The target was 2-hydroxychromene-2-carboxylate isomerase from Pseudomonadota.

Target sequence: METVKFYFDPISPFAWLATKQIGRIEAAGVRVEMQPILFAAMLNAHGQKGPAEIPAKKELTFRDVMRQAKALGLRFAGPPGHPFNPLTALRMAGAIGDSGERKHFVTALFAAIWEDGLNPHDAAAIASVADRCGLNGAALLDAAGTPAVKQALADNTEQAIAAGIFGVPSFVYQGELFWGADRIDSLLRRIAGERIDDAQLAAFLAQPPLAQRR

Starting minibinder sequence: SKEEQYERFFDVLDLILEAIIQFPGDAEGILKFIREKGSEFSNEELIEVLKKVYPRSIIAKKIIEELKKS

Computed backbone of the complex, before any changes:
Amino acid sequence: METVKFYFDPISPFAWLATKQIGRIEAAGVRVEMQPILFAAMLNAHGQKGPAEIPAKKELTFRDVMRQAKALGLRFAGPPGHPFNPLTALRMAGAIGDSGERKHFVTALFAAIWEDGLNPHDAAAIASVADRCGLNGAALLDAAGTPAVKQALADNTEQAIAAGIFGVPSFVYQGELFWGADRIDSLLRRIAGERIDDAQLAAFLAQPPLAQRR
Amino acid sequence: SKEEQYERFFDVLDLILEAIIQFPGDAEGILKFIREKGSEFSNEELIEVLKKVYPRSIIAKKIIEELKKS
């Protein structure tokens, strides 16, 4: 069965909305594999400020998130502060070896944060989400503090950056990147066999920019 | 000791990650945070972790350049 890698950070409300589409993606005959990465590191790789750094952009973003949540029949509470430090959650997710268990935990955690207002700085609350998924939350929290798990998140984040991933949510299918919850329909068309003329794209991209001539 | 150096690497990593999370895309803010909260770490230690963990980061490169000036 082919795999779609779903790169996420709990800091992203659009990654939360994208978790609601996992069933739709898997119904297309693929398995979704959750890949924890640190979004702030991706921003730094490209010298970019996050959307929350511009007040008007932050307001637009959350107005749009609330509109999309309403269209899906979802409650929006949001975390008790944004941005927040996602490291405990990301490292706990990375410590779950089984793909199905990780997907279950990550989906439940996004819901707890964005729908129920869970404080992602409350490690005990995050561990309780893991317990409710049938995992050992205390053991995952202990693992999240180990050098091996910290290294694994850093490595996964750097590997994602090296592969050209620049934001979350991101989906990778057969090496092709689809960035954003709003591109899931394009991902589904690609899984169903849609192709882009790669030679035409390469030729277009090889042209020098007109604005930088001379 | 080797155990202390290994553990210290991840202490430095956690400091850098906290700074990045608070000041994404802001090299000046990140550097200020690191200097205020991580005064116990040498510039060489900070540079080592930045180079190893973030070899492709535009912001990390800027911070390394500033750390080398001091």

Every structure and outcome described here is a computed prediction, and none was measured in the laboratory.

The first design made two swaps in the binder, Phe10→Lys in helix 1 and Ile58→Pro in helix 4, and predicted affinity fell sharply. Phe10 had rested against the target's Pro147, Lys150 and Gln151, while Ile58 had touched His46 and Gly47 and shared a backbone hydrogen bond with Ala45. The new binder could not be placed reliably. Lysine may have been repelled by Lys150, and proline may have disturbed the backbone pairing, but the two effects were not separated.

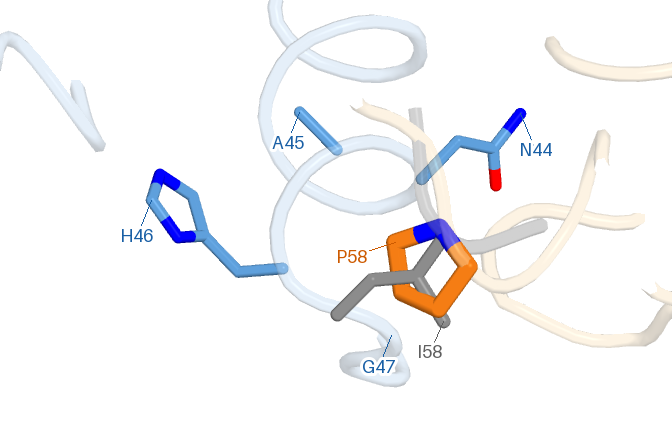
Ile58→Pro near target Asn44, Ala45, His46 and Gly47, with the old side chain in gray, the new one in orange and target residues in blue. Dashes in these pictures mark polar contacts in a single prediction; the text follows the consensus of the predictions, so the two can differ.

Phe10→Ala, together with the loop swaps Pro24→Thr and Ser57→Asp, left predicted affinity about level. Of the three target residues that phenylalanine had reached, alanine retained only Pro147. Thr24 kept target Leu43 and traded Glu53 for Ala40. Ser57 had hydrogen-bonded to the backbone of target Asn44, whereas Asp57 both bonded to that residue and lay against it and Ala45. Gains and losses may have offset each other, and the starting binder remained the current lead.

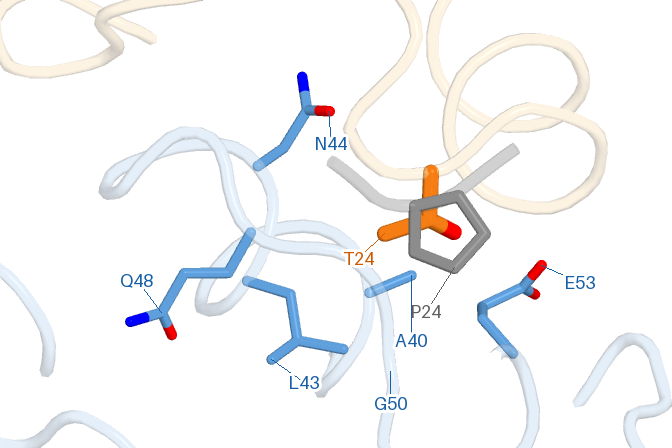
Pro24→Thr with target residues including Ala40, Leu43 and Glu53.

With Ile30→Leu in helix 2 and Arg56→Met in the loop before helix 4, predicted affinity fell. Either side chain at binder position 30 only grazed target Asn44. Methionine preserved the arginine's contact with target Ala162 but, being uncharged, could not replace its salt bridge to Glu158, which was the likelier source of the decline.

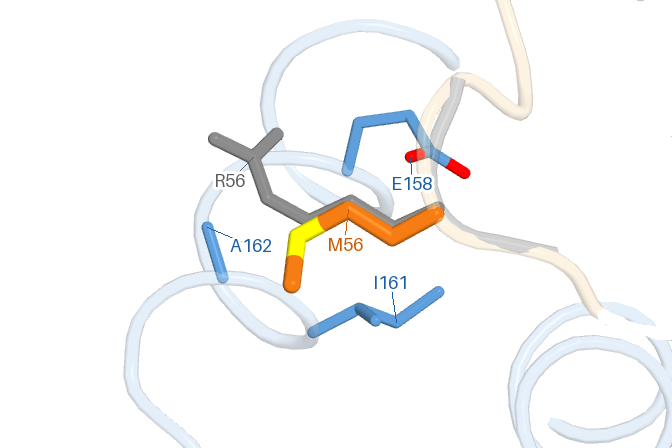
Arg56→Met beside target Glu158, Ile161 and Ala162.

Pairing Ile21→Asn in helix 1 with Ser57→Asp produced a large fall in predicted affinity. Ile21 had nestled among target Leu38, Asn85, Pro86 and Leu87. After the swaps the binder sat differently, neither new residue held a consistent contact, and binder Tyr54, Arg56 and Ile58 each lost an interaction. Because Asp57 had been tolerated earlier, the probable cause was the polar amide of Asn21 on a mostly nonpolar patch.

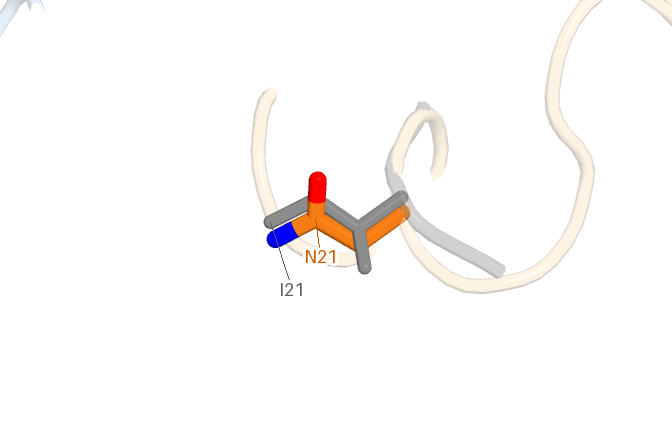
Ile21→Asn, with the old binder superimposed on the new pose and no target residue near enough to be drawn.

The next design combined Phe10→Lys, Arg56→Asn and Ile58→Leu, and predicted affinity dropped steeply. No dependable binding arrangement emerged, so the new contacts could not be read. The swaps removed the ring beside target Pro147 and Lys150, took away the charge paired with Glu158, and reshaped the side chain next to His46 and Gly47. Both designs containing Lys10 had now fared badly, although neither tested it alone.

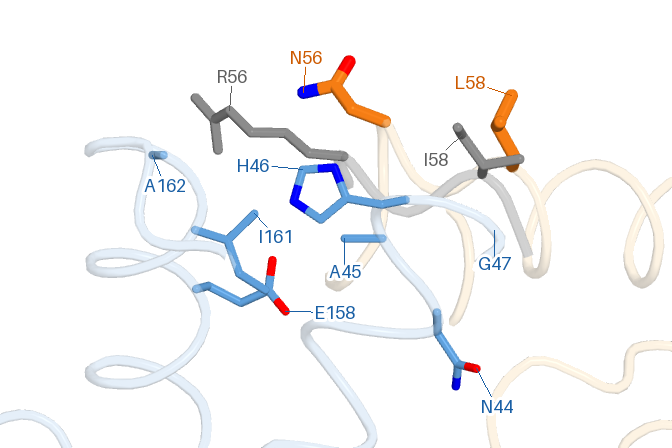
Ile58→Leu and Arg56→Asn with target Asn44 through Gly47, Glu158, Ile161 and Ala162.

Pro24→Asn and the helix 4 swap Ile59→Gln lowered predicted affinity. Asn24 lost the proline's contact with target Glu53 but hydrogen-bonded to the backbones of Asn44 and Gln48. Gln59 still lay against target Asn44 and Gly47, with a different hydrogen bond to Asn44 replacing the one between the two backbones. Elsewhere, binder Ser57 gained a bond to Asn44, Gly25 lost one, and Arg56 left target Ala162. The added polar contacts may not have repaid the cost of stripping water from the new amides.

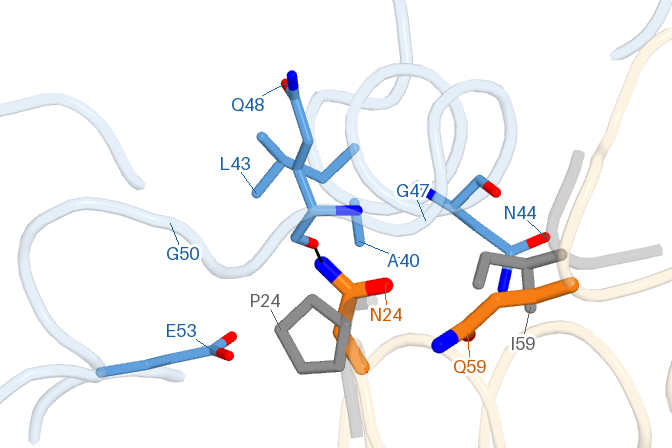
Pro24→Asn and Ile59→Gln around target Leu43, Asn44, Gly47 and Gln48.

When Ile21→Pro was made alongside the loop swap Tyr54→Trp, predicted affinity fell far below that of the current lead. Ile21 had covered the target patch around Leu38 and Leu87, and Tyr54 had touched Ala41, but the altered binder had no well-defined position. Proline lacks the backbone hydrogen that a helix needs and plausibly distorted helix 1, though the bulkier tryptophan may also have contributed.

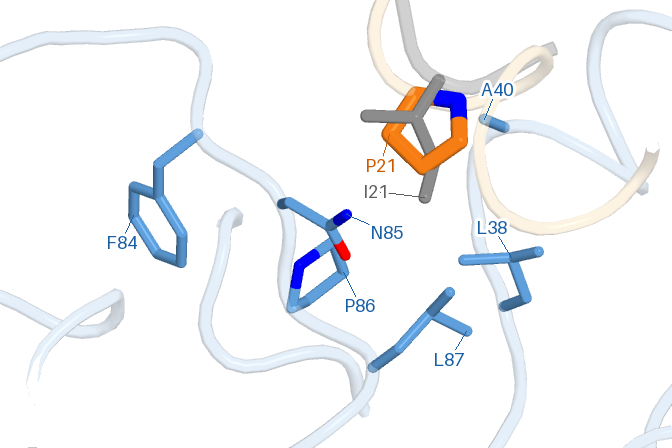
Ile21→Pro with target Leu38, Ala40 and Phe84 through Leu87.

Pro24→Thr on its own made no appreciable difference to predicted affinity. As before, threonine stayed against target Leu43 and exchanged Glu53 for Ala40, a small nonpolar partner suited to its methyl group. The trade appeared even in this setting, and the swap was not kept.

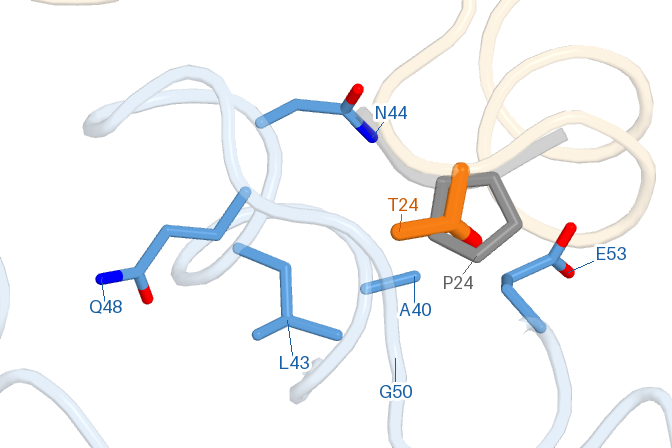
Pro24→Thr beside target Ala40, Leu43, Asn44 and Glu53.

A design carrying Ile20→His in helix 1 and Arg56→Leu showed a fall in predicted affinity. Isoleucine had contacted both Ala40 and Asn44 on the target, while the more polar histidine reached only Asn44. Leu56 gave up the salt bridge and merely brushed target Ala45, Glu158 and Ala162. Either loss could have mattered, and the second echoed the result with Met56.

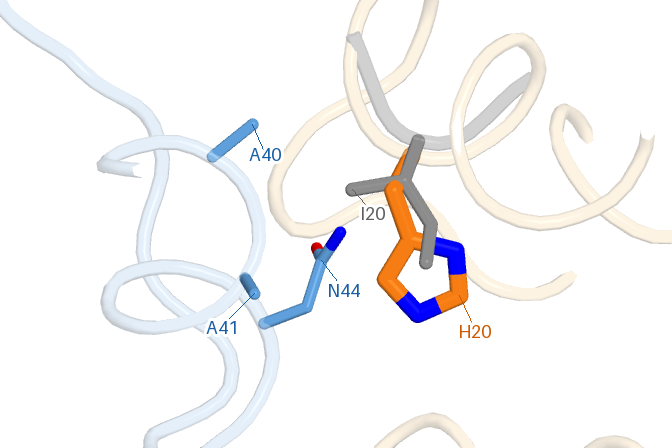
Ile20→His next to target Ala40, Ala41 and Asn44.

The single swap Phe10→Leu brought predicted affinity down sharply. Leucine held on to target Pro147 but lost Lys150 and Gln151, which the flat ring had also spanned. Those losses did not fully explain the result, since alanine had given up the same contacts without an overall penalty, albeit in the company of other swaps.

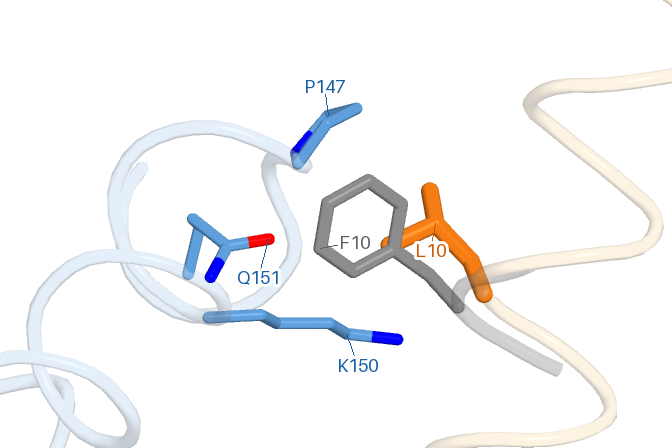
Phe10→Leu facing target Pro147, Lys150 and Gln151.

After Pro24→Gln and Ile59→His, predicted affinity declined. Gln24 left target Leu43, kept Glu53 and formed hydrogen bonds with Asn44 and the backbone of Gly50. His59 remained against Asn44 and Gly47 but lost its backbone bond to Asn44. Although binder Ser57 gained a bond, Gly25 and Ile58 lost their backbone bonds to the target, and Ile58 parted from His46. This suggested a looser fit along the target segment from Asn44 to Gly47.

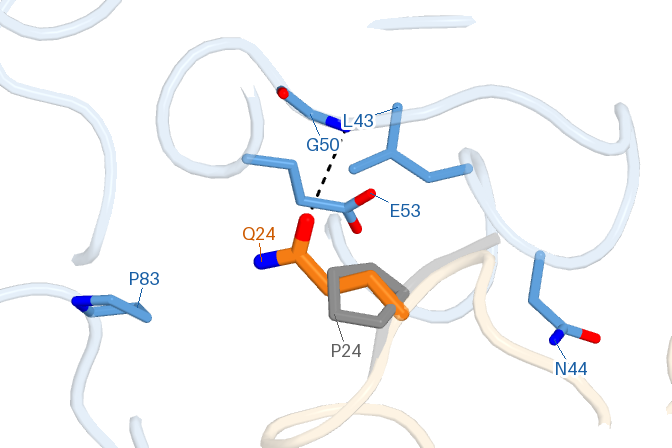
Pro24→Gln among target Leu43, Asn44, Gly50, Glu53 and Pro83.

Phe10→Trp, tested alone, reduced predicted affinity, though less than leucine had. Tryptophan touched the same target residues as phenylalanine, namely Pro147, Lys150 and Gln151, so the contacts offered no explanation. Its larger ring system may have fitted less comfortably.

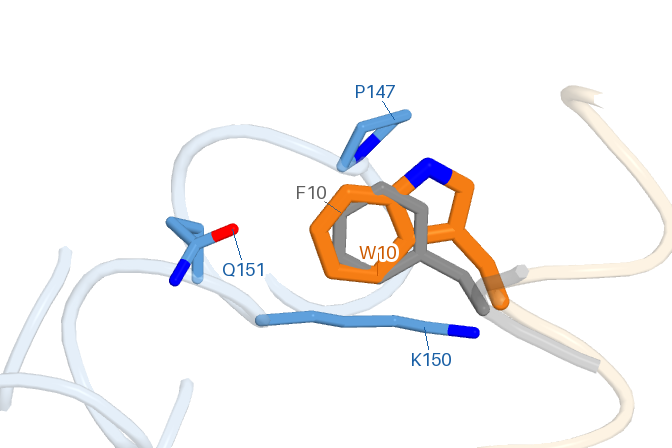
Phe10→Trp facing target Pro147, Lys150 and Gln151.

Ile30→Gln was then combined with Val53→Asn in helix 3, and predicted affinity rose. Ile30 had only skimmed target Asn44, as Val53 had Ala154 and Glu158. In their place, Gln30 hydrogen-bonded to Asn44 and Asn53 to target Gln151. Turning marginal nonpolar contacts into bonds with polar partners probably helped, though neither swap could be credited separately. Binder Arg56 also settled against Glu158, while Ile21 lost target Pro86, Tyr54 lost Ala41 and Ile59 lost its backbone bond. This design became the current lead.

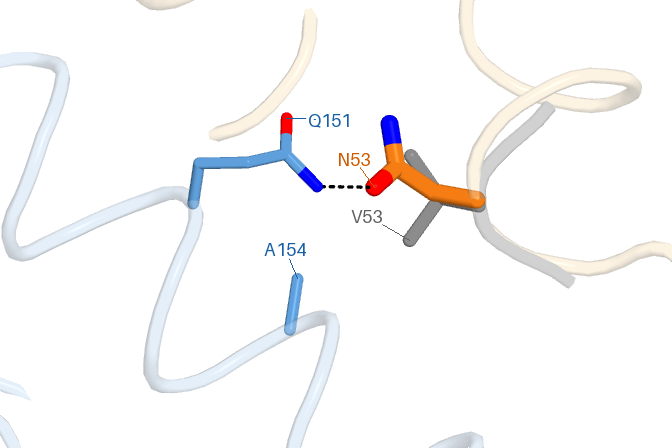
Val53→Asn near target Gln151 and Ala154.

On that background, Pro24→Thr raised predicted affinity and was carried forward. Proline had here touched only target Leu43, so threonine added Ala40 with no Glu53 contact to surrender, which may explain why a previously neutral swap now helped. Binder Ser57 meanwhile exchanged its bond to the backbone of target Asn44 for contact with Ala45.

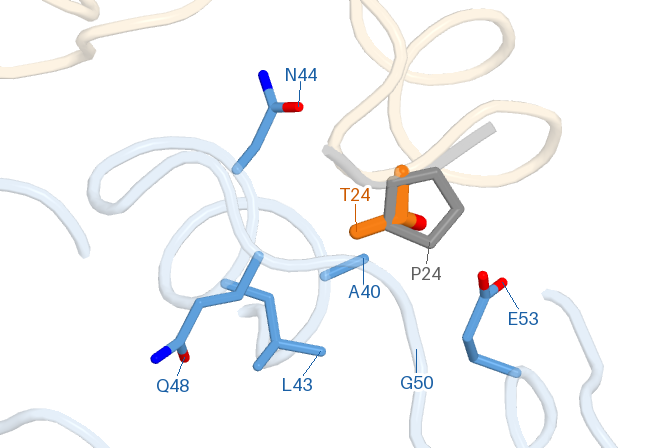
Pro24→Thr with target residues including Ala40, Leu43 and Asn44.

Tyr6→Phe in helix 1, with Pro55→Ile and Arg56→Leu in the loop, caused a steep fall in predicted affinity. Phe6 met target Pro147 as tyrosine had. Ile55, however, scarcely reached target Glu158, on which proline had rested, and Leu56 kept neither the salt bridge nor the contacts with Ile161 and Ala162. Binder Ile58 also lost its hold on Ala45 and His46. Helix 1 gained some contacts, so the damage most likely came from the loop.

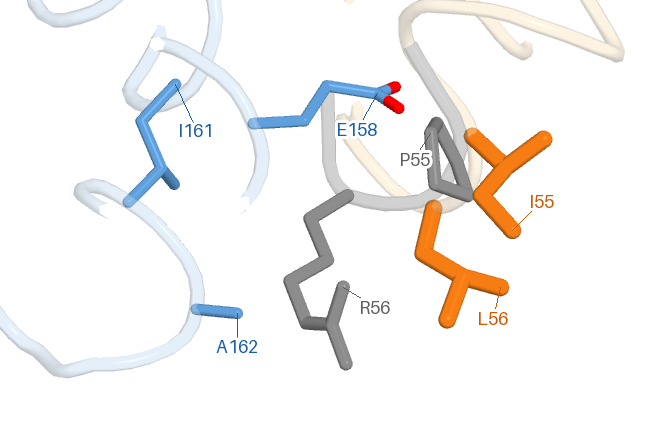
Arg56→Leu and Pro55→Ile opposite target Glu158, Ile161 and Ala162.

With Tyr6→Glu, Phe10→Ala and Ser57→Asp, predicted affinity rose, and all three entered the current lead. Glu6 made only glancing contact with target Pro147, and Ala10 kept Pro147 but lost Lys150 and Gln151. Where serine had simply touched target Ala45, Asp57 lay against Asn44 and Ala45 and hydrogen-bonded to both, the latter through its backbone. Binder Leu13 also reached Ala154 and Ile58 reached Gly47, while Arg56 kept its salt bridge with less close contact. The aspartate's bonds, and perhaps closer seating of helix 1, could account for the rise, but no swap was isolated.

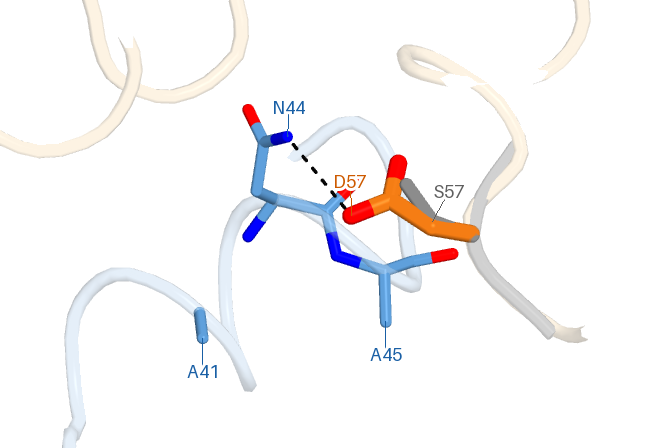
Ser57→Asp alongside target Ala41, Asn44 and Ala45.

Ser1→Gly at the binder's amino terminus, Gln5→Lys in helix 1 and Leu46→Lys in helix 3 left predicted affinity essentially unchanged. None of these positions engaged the target consistently before or after, and the swaps were not retained.

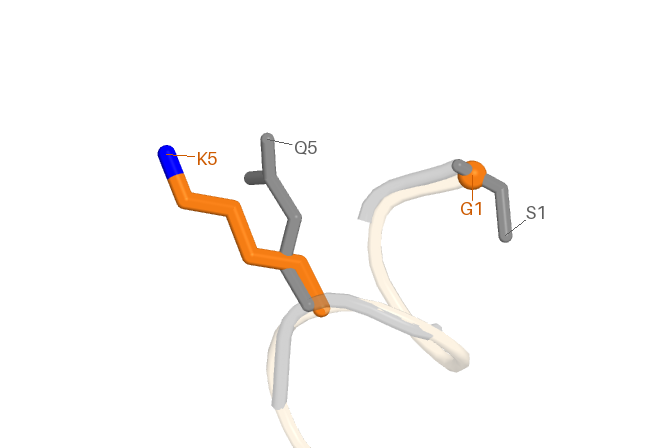
Ser1→Gly and Gln5→Lys, with no target residue near enough to be drawn.

The best design overall therefore carried Tyr6→Glu, Phe10→Ala, Pro24→Thr, Ile30→Gln, Val53→Asn and Ser57→Asp. Its predicted affinity was far above that of the starting binder, and its interface was modelled with confidence.

Final minibinder sequence: SKEEQEERFADVLDLILEAIIQFTGDAEGQLKFIREKGSEFSNEELIEVLKKNYPRDIIAKKIIEELKKS

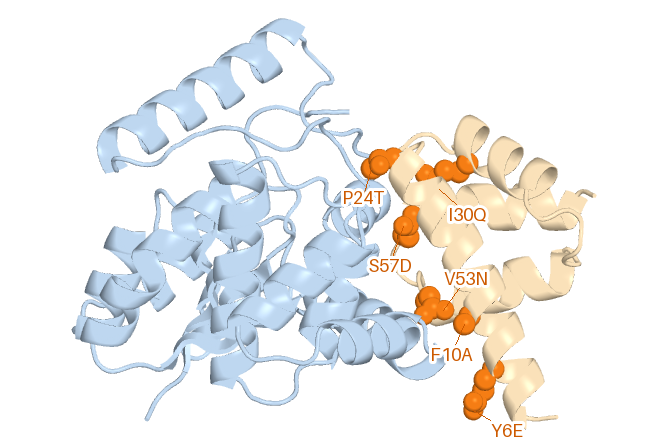
The whole final complex, with the target in pale blue, the binder in pale orange and side chains that differ from the start as orange spheres.

Taken together, the predictions favored a nonpolar face on binder helix 1, with Leu13, Leu17, Ile20 and Ile21 covering target Ala154, Leu87, Ala40 and Leu38. Charge pairs accompanied it: binder Asp14, which was never varied, met target Arg91 and Lys150, and binder Arg56 met Glu158, with Pro55 resting alongside. The preferred designs offered polar side chains to the target's amides, with Gln30 and Asp57 bonding to Asn44 and Asn53 to Gln151. They also placed a compact threonine at position 24 against target Ala40 and Leu43, and kept Ile58 and Ile59 along the segment from Asn44 to Gly47.

At binder position 10, the predictions accepted phenylalanine, or alanine when Thr24 and Asp57 were present, and disfavored leucine, tryptophan and both designs with lysine. The other changes to avoid, each seen only in combination, were an uncharged residue at position 56, asparagine or proline at 21, histidine at 20, proline or leucine at 58, and a polar residue at 59 paired with an amide at 24.